# Side chains at the interface of a minibinder and a MOSC domain

The target was a MOSC domain-containing protein from an Actinomycetes bacterium.

Target sequence: MTHGATVTAIHLIALHGGSAAACDEVEAVAGAGLRGDRHFAVDAPPKRQLTLIAAETLEALERGGMALAPGETRRQLVTAGVDLEGLLGRRFLIGEAECRGVEPCEPCAHLERLTQCSGLMRALAHRGGIHAEILTSGTIRVRDRVVALD

Starting binder sequence: QTLEEKAEELAERKPDLFFVLVEREGGRLVELDLFVDVERASSEDIREILELVDEAERLGVSLYLAGEEEEDDDYYSFYTEDFEEAREFLRRFQ

Structure prediction before any mutation:
């Protein structure tokens, strides 16, 4: 269910290994990703085009003592009010872009080292967000709705 | 020694490299979740993890394997539920 679901933040990393920067909006390009992000590429693999994480997951981390800086998870979109794992294999709209959930974006040990948050992998297991494919190009803005189509 | 006990013992011995979750239905083990630091795991660690993967397959226990890949000075999460894909991935780090 995505009633009231929205994008609450957008973060891009311009260069591989670089730091995340907050944005108010971004161009999503079908088959390529988010323009301006280090993973943007013509004919990018579906799982490399878009990443999302739930604000609810970030809030749970904070309650558990692992408050991360904005964008520190290196996921591009932060959402509220949507069960992201429930979108796997399904189509959905984010702002003007149509997407499809591809696979879980599970935590890795590298992320735990970058953030210096001991226990981060365990805290994010099965709730670290999802990878998605962009099917239709369009602009995604902070506060845009997330709407399941299937 | 059960698959679950082997996995838990490895995770206790190497808590910075490896952790495991087990999923059950009615008390029966149905899935083994392996989260592996392939950057720091030794060849011997990888061999032990491969043995767990092989045993899970023999026992009909589902696999959920998460790790990482490095490409172009960046890191990507790796995920699979397929036994052959998991073995291929892990063997790259032996």
């Amino acid at each position: 269910m995505t009633h009231g679901a929205t994008v609450t933040a957008i973060h891009l990393i311009a260069l591989h290994g670089g730091s995340a920067a907050a944005c108010d909006e971004v161009e999503a390009v079908a088959g390529a990703g988010l323009r301006g992000d280090r993973h943007f590429a013509v004919d990018a693999p579906p799982k490399r085009q878009l990443t999302l994480i739930a604000a609810e997951t970030l809030e749970a981390l904070e309650r558990g003592g692992m408050a991360l800086a904005p964008g520190e998870t290196r996921r591009q979109l932060v959402t509220a009010g949507v069960d992201l794992e429930g979108l796997l294999g399904r189509r959905f709209l984010i702002g003007e872009a149509e997407c499809r959930g591809v696979e879980p974006c599970e935590p890795c040990a590298h992320l735990e080292r970058l953030t210096q948050c001991s226990g981060l992998m365990r805290a994010l297991a099965h709730r670290g967000g999802i990878h998605a494919e962009i099917l239709t190009s369009g602009t995604i803005r902070v506060r845009d709705r997330v709407v399941a189509l299937d | 020694q059960t698959l679950e006990e082997k996995a838990e013992e490895l995770a206790e011995r190497k808590p910075d490299l490896f952790f495991v979750l087990v999923e059950r239905e009615g008390g029966r083990l149905v899935e083994l979740d392996l989260f592996v630091d392939v950057e720091r795991a030794s060849s011997e660690d990888i061999r032990e993890i491969l043995e767990l993967v092989d045993e899970a397959e023999r026992l009909g226990v589902s696999l959920y394997l998460a790790g990482e890949e490095e490409e172009d000075d960046d890191y990507y999460s790796f995920y699979t539920e397929d036994f052959e894909e998991a073995r291929e991935f892990l063997r790259r780090f032996q």

No binding measurements enter this account; every structure and every effect is a prediction.

## The binder's sheet and the target's basic residues

Modeling suggested that, upon F19A/D74S, the starting binder lost affinity for the target. Binder F19 had rested against target M121, R122 and A125, whereas alanine only grazed M121. Binder S74 lacked the aspartate's salt bridges to target R38 and R74, and the pose shifted. Either loss could have been responsible.

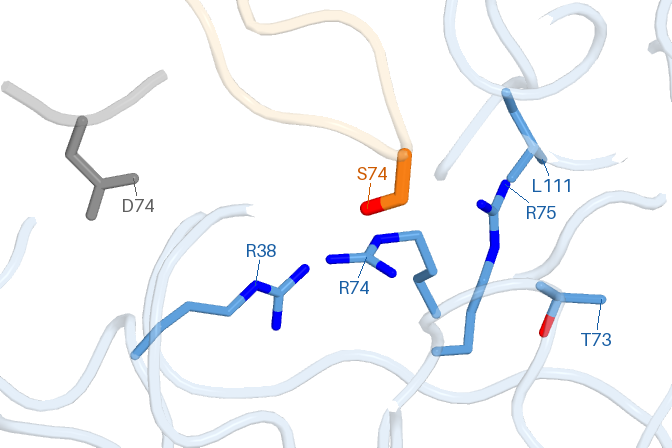
D74S near target R38 and R74, with the old binder laid onto the new pose, the old side chain gray, the new one orange and target residues blue. The close-ups each come from a single predicted structure, whose polar contacts are dashed; the text goes by what most predictions agree on, which may be fewer bonds.

Relative to the starting design, E68K/D72L greatly weakened the predicted association. Binder E68 had hydrogen-bonded to the backbone of target A109 and H110 and paired with R113, while binder D72 had only brushed target H16. The variant could not be placed reliably, but a lysine facing that arginine was a plausible cause.

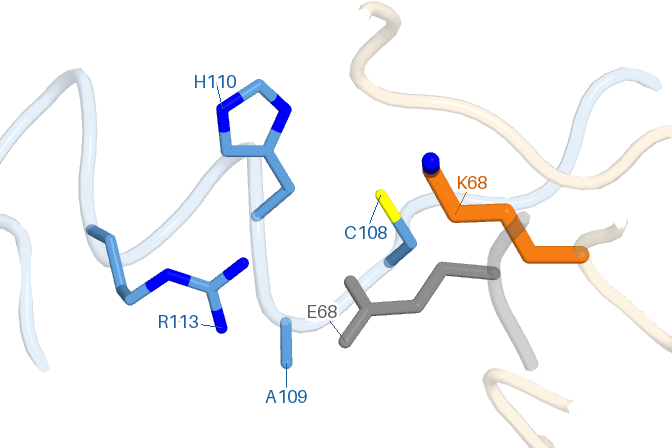
E68K with target C108, A109, H110 and R113.

The computed outcome for E51R/Y76W was a gain in binding over the start, making this the best design so far. Binder position 51 had no stable target contact before or after. Binder W76 kept the tyrosine's packing against target H39 and R48 but lost its hydrogen bond to H39. The broader ring may have suited those flat side chains, though its effect was not isolated.

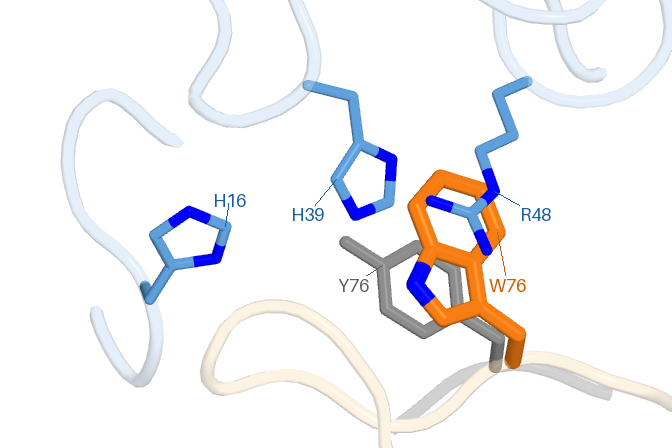
Y76W with target H16, H39 and R48.

## Around target R113, M121 and R122

With E31R/R40F in place, predicted binding was weaker than for the best design so far. Binder position 31 skimmed target H126 either way. Binder F40 replaced a like-charge approach to target R113 with packing, which looked favorable, so the contacts did not explain the loss.

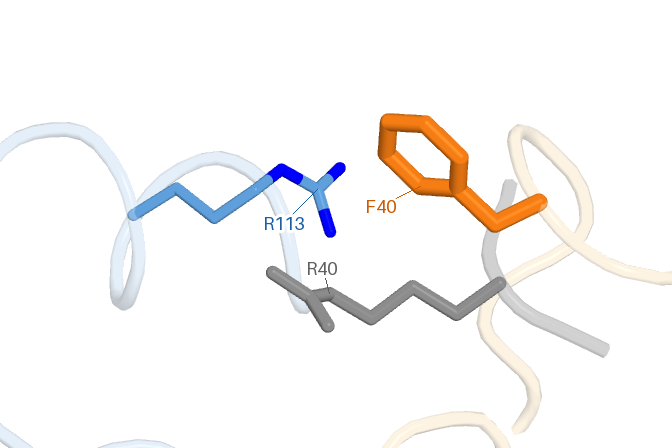
R40F beside target R113.

Modeling suggested that F19Q/E31R cost the binder much of its affinity. No dependable bound arrangement emerged. Binder position 31 had been marginal, so the likelier cause was removal of the F19 ring from target M121, R122 and A125.

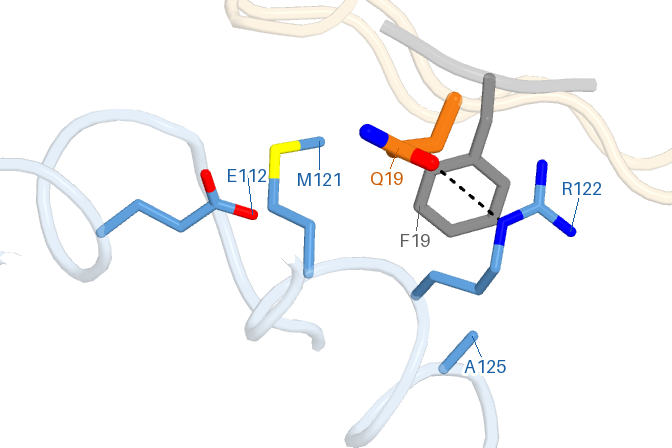
F19Q with target E112, M121, R122 and A125.

Relative to the best design so far, F19Q/R40F sharply weakened the modeled association. Binder Q19 still met target M121 and hydrogen-bonded to R122, and binder F40 lay against target R113. The new hydrogen bond apparently did not repay the lost aromatic packing on target R122 and A125.

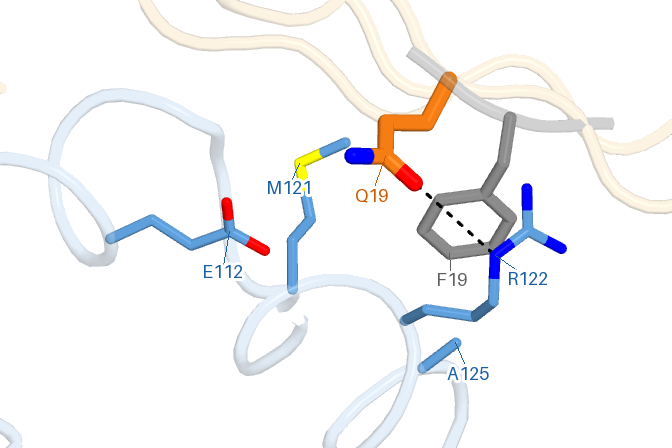
F19Q near target M121, R122 and A125.

## Along the target from E103 to H110

For E68S/E69Y, the predicted result was a gain in binding, and both substitutions were carried forward. Binder S68 kept contact with target C108 and A109, including the hydrogen bond to the A109 backbone, but gave up H110 and the R113 salt bridge. Binder Y69 lightly touched target K47 and R48, where glutamate had made no lasting contact. The salt bridge was thus dispensable, although the source of the gain remained unclear.

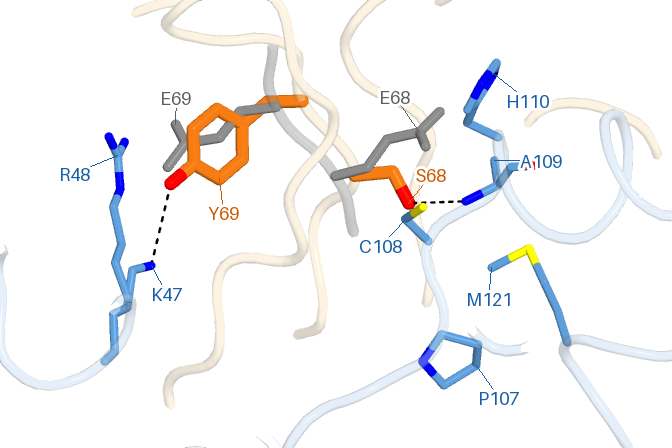
E68S/E69Y with target K47, R48, C108, A109 and H110.

With D37N/S68I/Y75N in place, computed binding was far weaker than for the best design so far. Binder N37 lost the aspartate's contact with target A109 and its salt bridge to R113. Binder I68, lacking a hydroxyl, lost the hydrogen bond to target A109, and binder position 75 moved from target H110 to C108. Several anchors went at once, so none could be singled out.

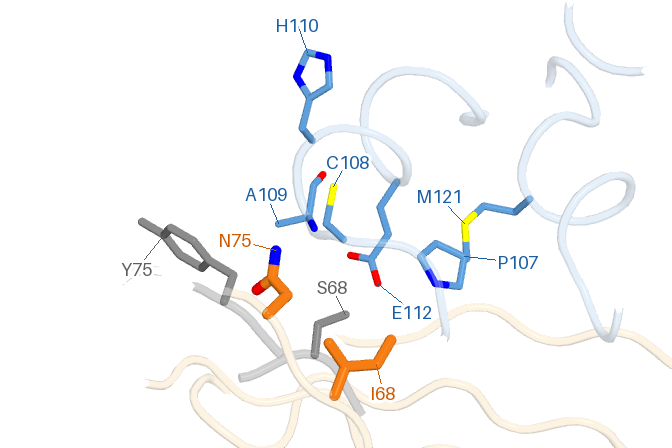
S68I/Y75N with target P107, C108, A109 and H110.

Modeling suggested that, upon E31R/A66V/Y79W, the binder gained affinity, and this became the best design so far. Binder R31 stayed at the fringe of target H126. Binder V66 still met target E106, and binder W79 still covered target E103 and P104, while binder S77 gained a hydrogen bond to the target E106 backbone. Larger side chains may have filled the same sites more fully, with tryptophan offering proline a broad face.

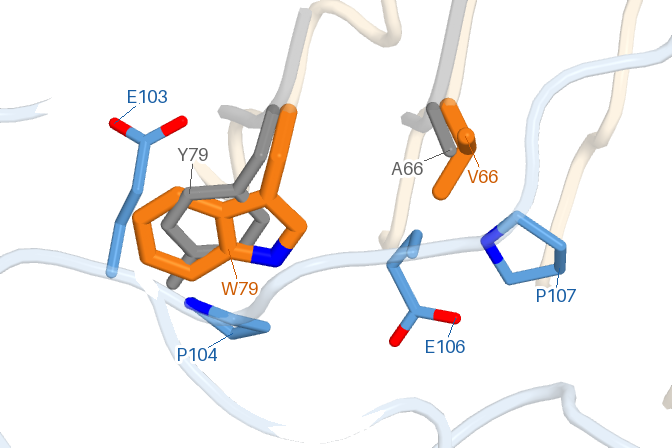
A66V/Y79W with target E103, P104, E106 and P107.

Relative to that design, Y64E/S68A/D72W weakened the predicted association. Binder Y64 had hydrogen-bonded to target E106 and leaned on H126; glutamate instead brought a negative charge up to E106. Binder A68 lost the hydrogen bond to target A109, and binder W72 forfeited a salt bridge to target R48. Each substitution removed a complementary polar pairing.

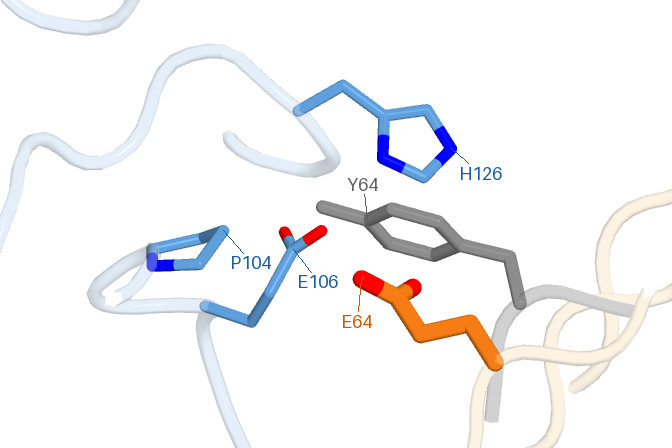
Y64E with target P104, E106 and H126.

## The binder's first strand and the interface margins

The modeled outcome for F19D/V20R/L21Q was a large loss of binding against the best design so far. Binder D19 formed a salt bridge with target R122 but approached the like-charged E112. Binder R20 sat near target R122, another like-charge pair, while binder Q21 hydrogen-bonded to that arginine's backbone. Repulsion and lost nonpolar surface probably outweighed the new bonds.

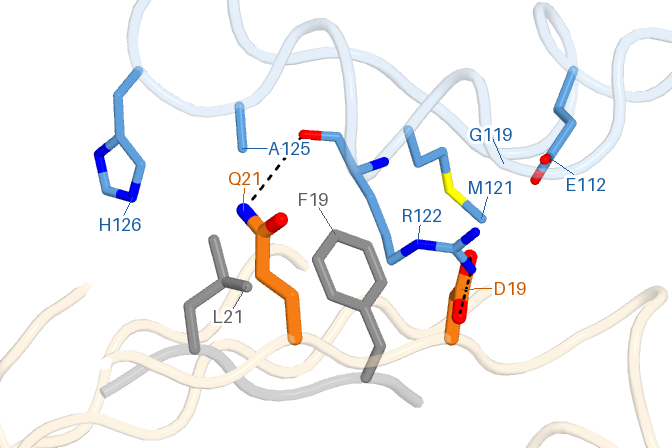
F19D/L21Q with target E112, M121, R122 and A125.

With L21F/R40F in place, binding was predicted to be weaker than for the best design so far. Binder F21 reached target A125 as well as R122, and binder F40 kept the packing against target R113. Elsewhere, binder F19 left target R122, and binder D37 and S68 lost interactions with target A109, so the added rings may have unsettled existing contacts.

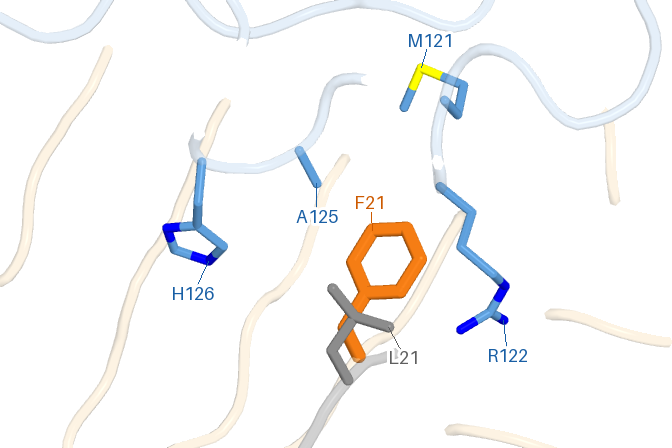
L21F with target M121, R122, A125 and H126.

Modeling suggested that F19Q/R40F, now made in the current best design, again caused a large drop in affinity. Binder Q19 retained target M121 but no longer packed against R122, and binder F40 lay on target R113. Binder V20 gained a backbone hydrogen bond to target R122, apparently without making up the deficit.

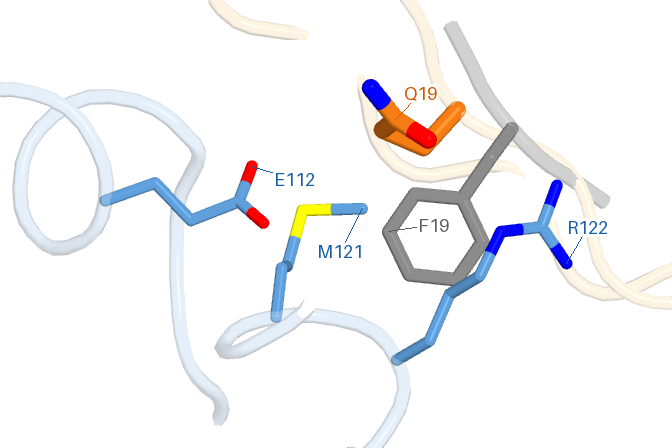
F19Q with target E112, M121 and R122.

Relative to the best design so far, V20I/R31Y/Y75S weakened the computed association. Binder positions 20 and 31 had little or no target contact in either form. Binder S75 still touched target H110, but serine offers a histidine much less surface than tyrosine does. That change, or the separation of binder F19 from target M121, could have accounted for the loss.

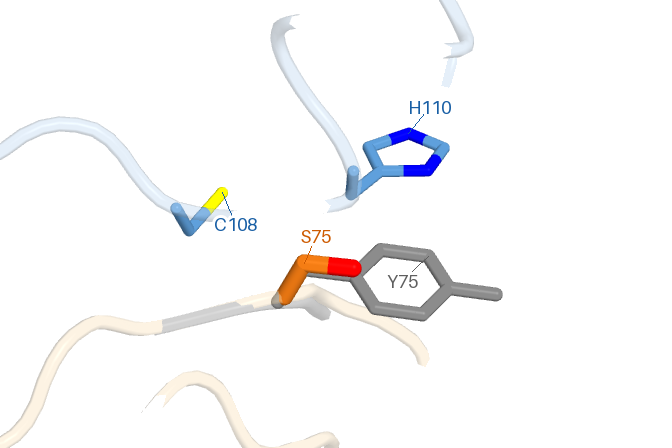
Y75S with target C108 and H110.

For F19Q/L21F/A56V, predicted binding was a wash, and the best design so far was retained. Binder Q19 touched target M121 and hydrogen-bonded to E112, while binder F21 spread across target M121, R122 and A125. Binder position 56 remained without stable contact. Because earlier variants with F19Q had fared so poorly, the ring at 21 may have stood in for the one removed from 19.

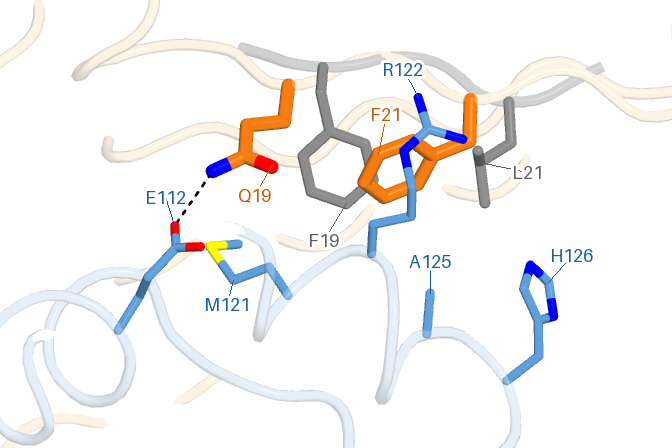
F19Q/L21F with target E112, M121, R122 and A125.

With F19E/V20I in place, modeled binding was weaker than for the best design so far. Binder E19 exchanged packing on target M121 and R122 for a salt bridge to R122, which also hydrogen-bonded to the backbone of binder I20. Pairing with this arginine's charge seemed worth less than covering the nonpolar surface around it.

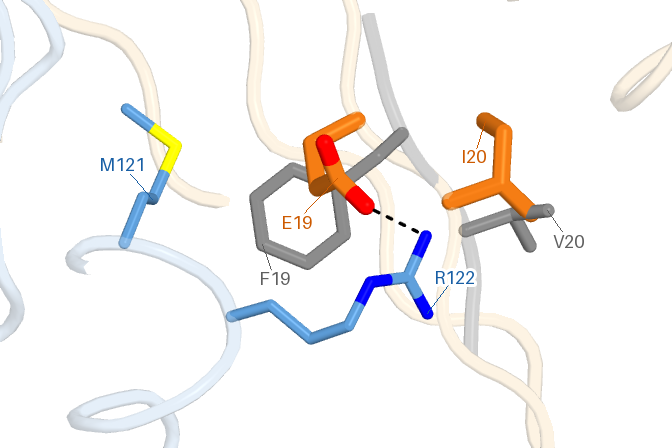
F19E/V20I with target M121 and R122.

Modeling suggested that, upon L21F/S62E, the binder lost affinity. Binder F21 added target A125 to the leucine's contact with R122, and binder position 62 had no persistent contact in either form. These contacts gave no clear reason for the decline.

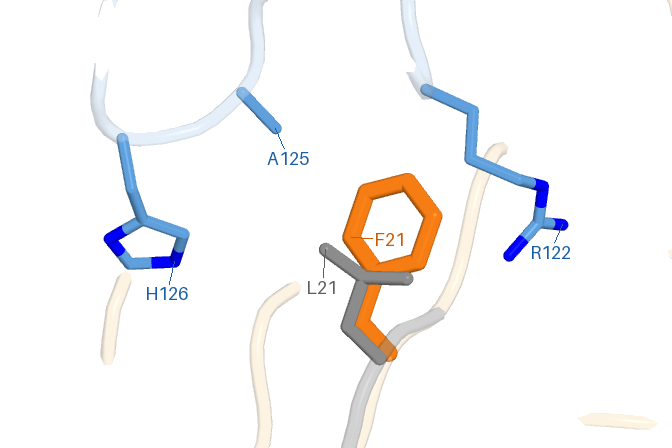
L21F with target R122, A125 and H126.

Relative to the best design so far, L21F/F78E weakened the predicted association. Binder F21 covered target M121, R122 and A125, while binder F19 shifted from target R122 to A109 and E112, suggesting that the rings competed for one patch. Binder E78 only grazed target K47; the phenylalanine it replaced had no stable target contact but might have supported the binder's fold.

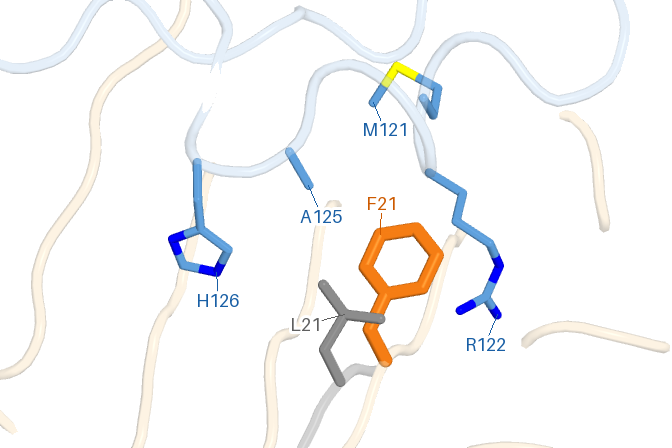
L21F beside target M121, R122 and A125.

## The interface as a whole

The best design overall carried E31R/E51R/A66V/E68S/E69Y/Y76W/Y79W. It was predicted to bind far better than the start, with a confidently modeled interface.

Final binder sequence: QTLEEKAEELAERKPDLFFVLVEREGGRLVRLDLFVDVERASSEDIREILRLVDEAERLGVSLYLVGSYEEDDDYWSFWTEDFEEAREFLRRFQ

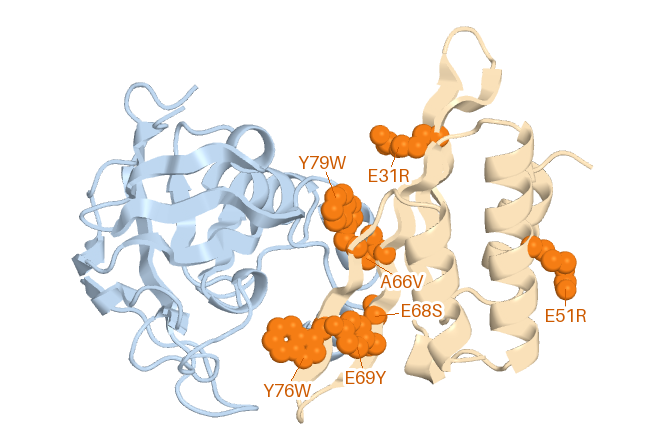
The final complex, with the target pale blue, the binder pale orange and side chains that differ from the start shown as orange spheres.

Because substitutions always came in groups, preferences at single positions remained inferences. The predictions favored aromatic side chains across the binder's sheet: F19 on target M121 and R122, F35 on target E106 and A125, Y64 on target E106 and H126, Y75 on target H110, W76 on target H39 and R48, and W79 on target E103 and P104. Among these rings, they favored compact residues at binder positions 66 and 68, namely valine against target E106 and serine bonded to the target A109 backbone.

The favored design also matched the target's polar groups, with binder D37 opposite target R113, binder E71 and D72 opposite target R48, binder D33 and D74 bonded to target histidines, and binder S77 bonded to the target backbone.

The target's M121 and R122 patch appeared to want one aromatic ring, supplied by binder F19 with L21 beside it. The predictions disfavored variants that removed this ring without a replacement or added a second one. They also disfavored those that put phenylalanine at binder position 40, lysine or a nonpolar residue at 68, or an acid at 64, facing target E106.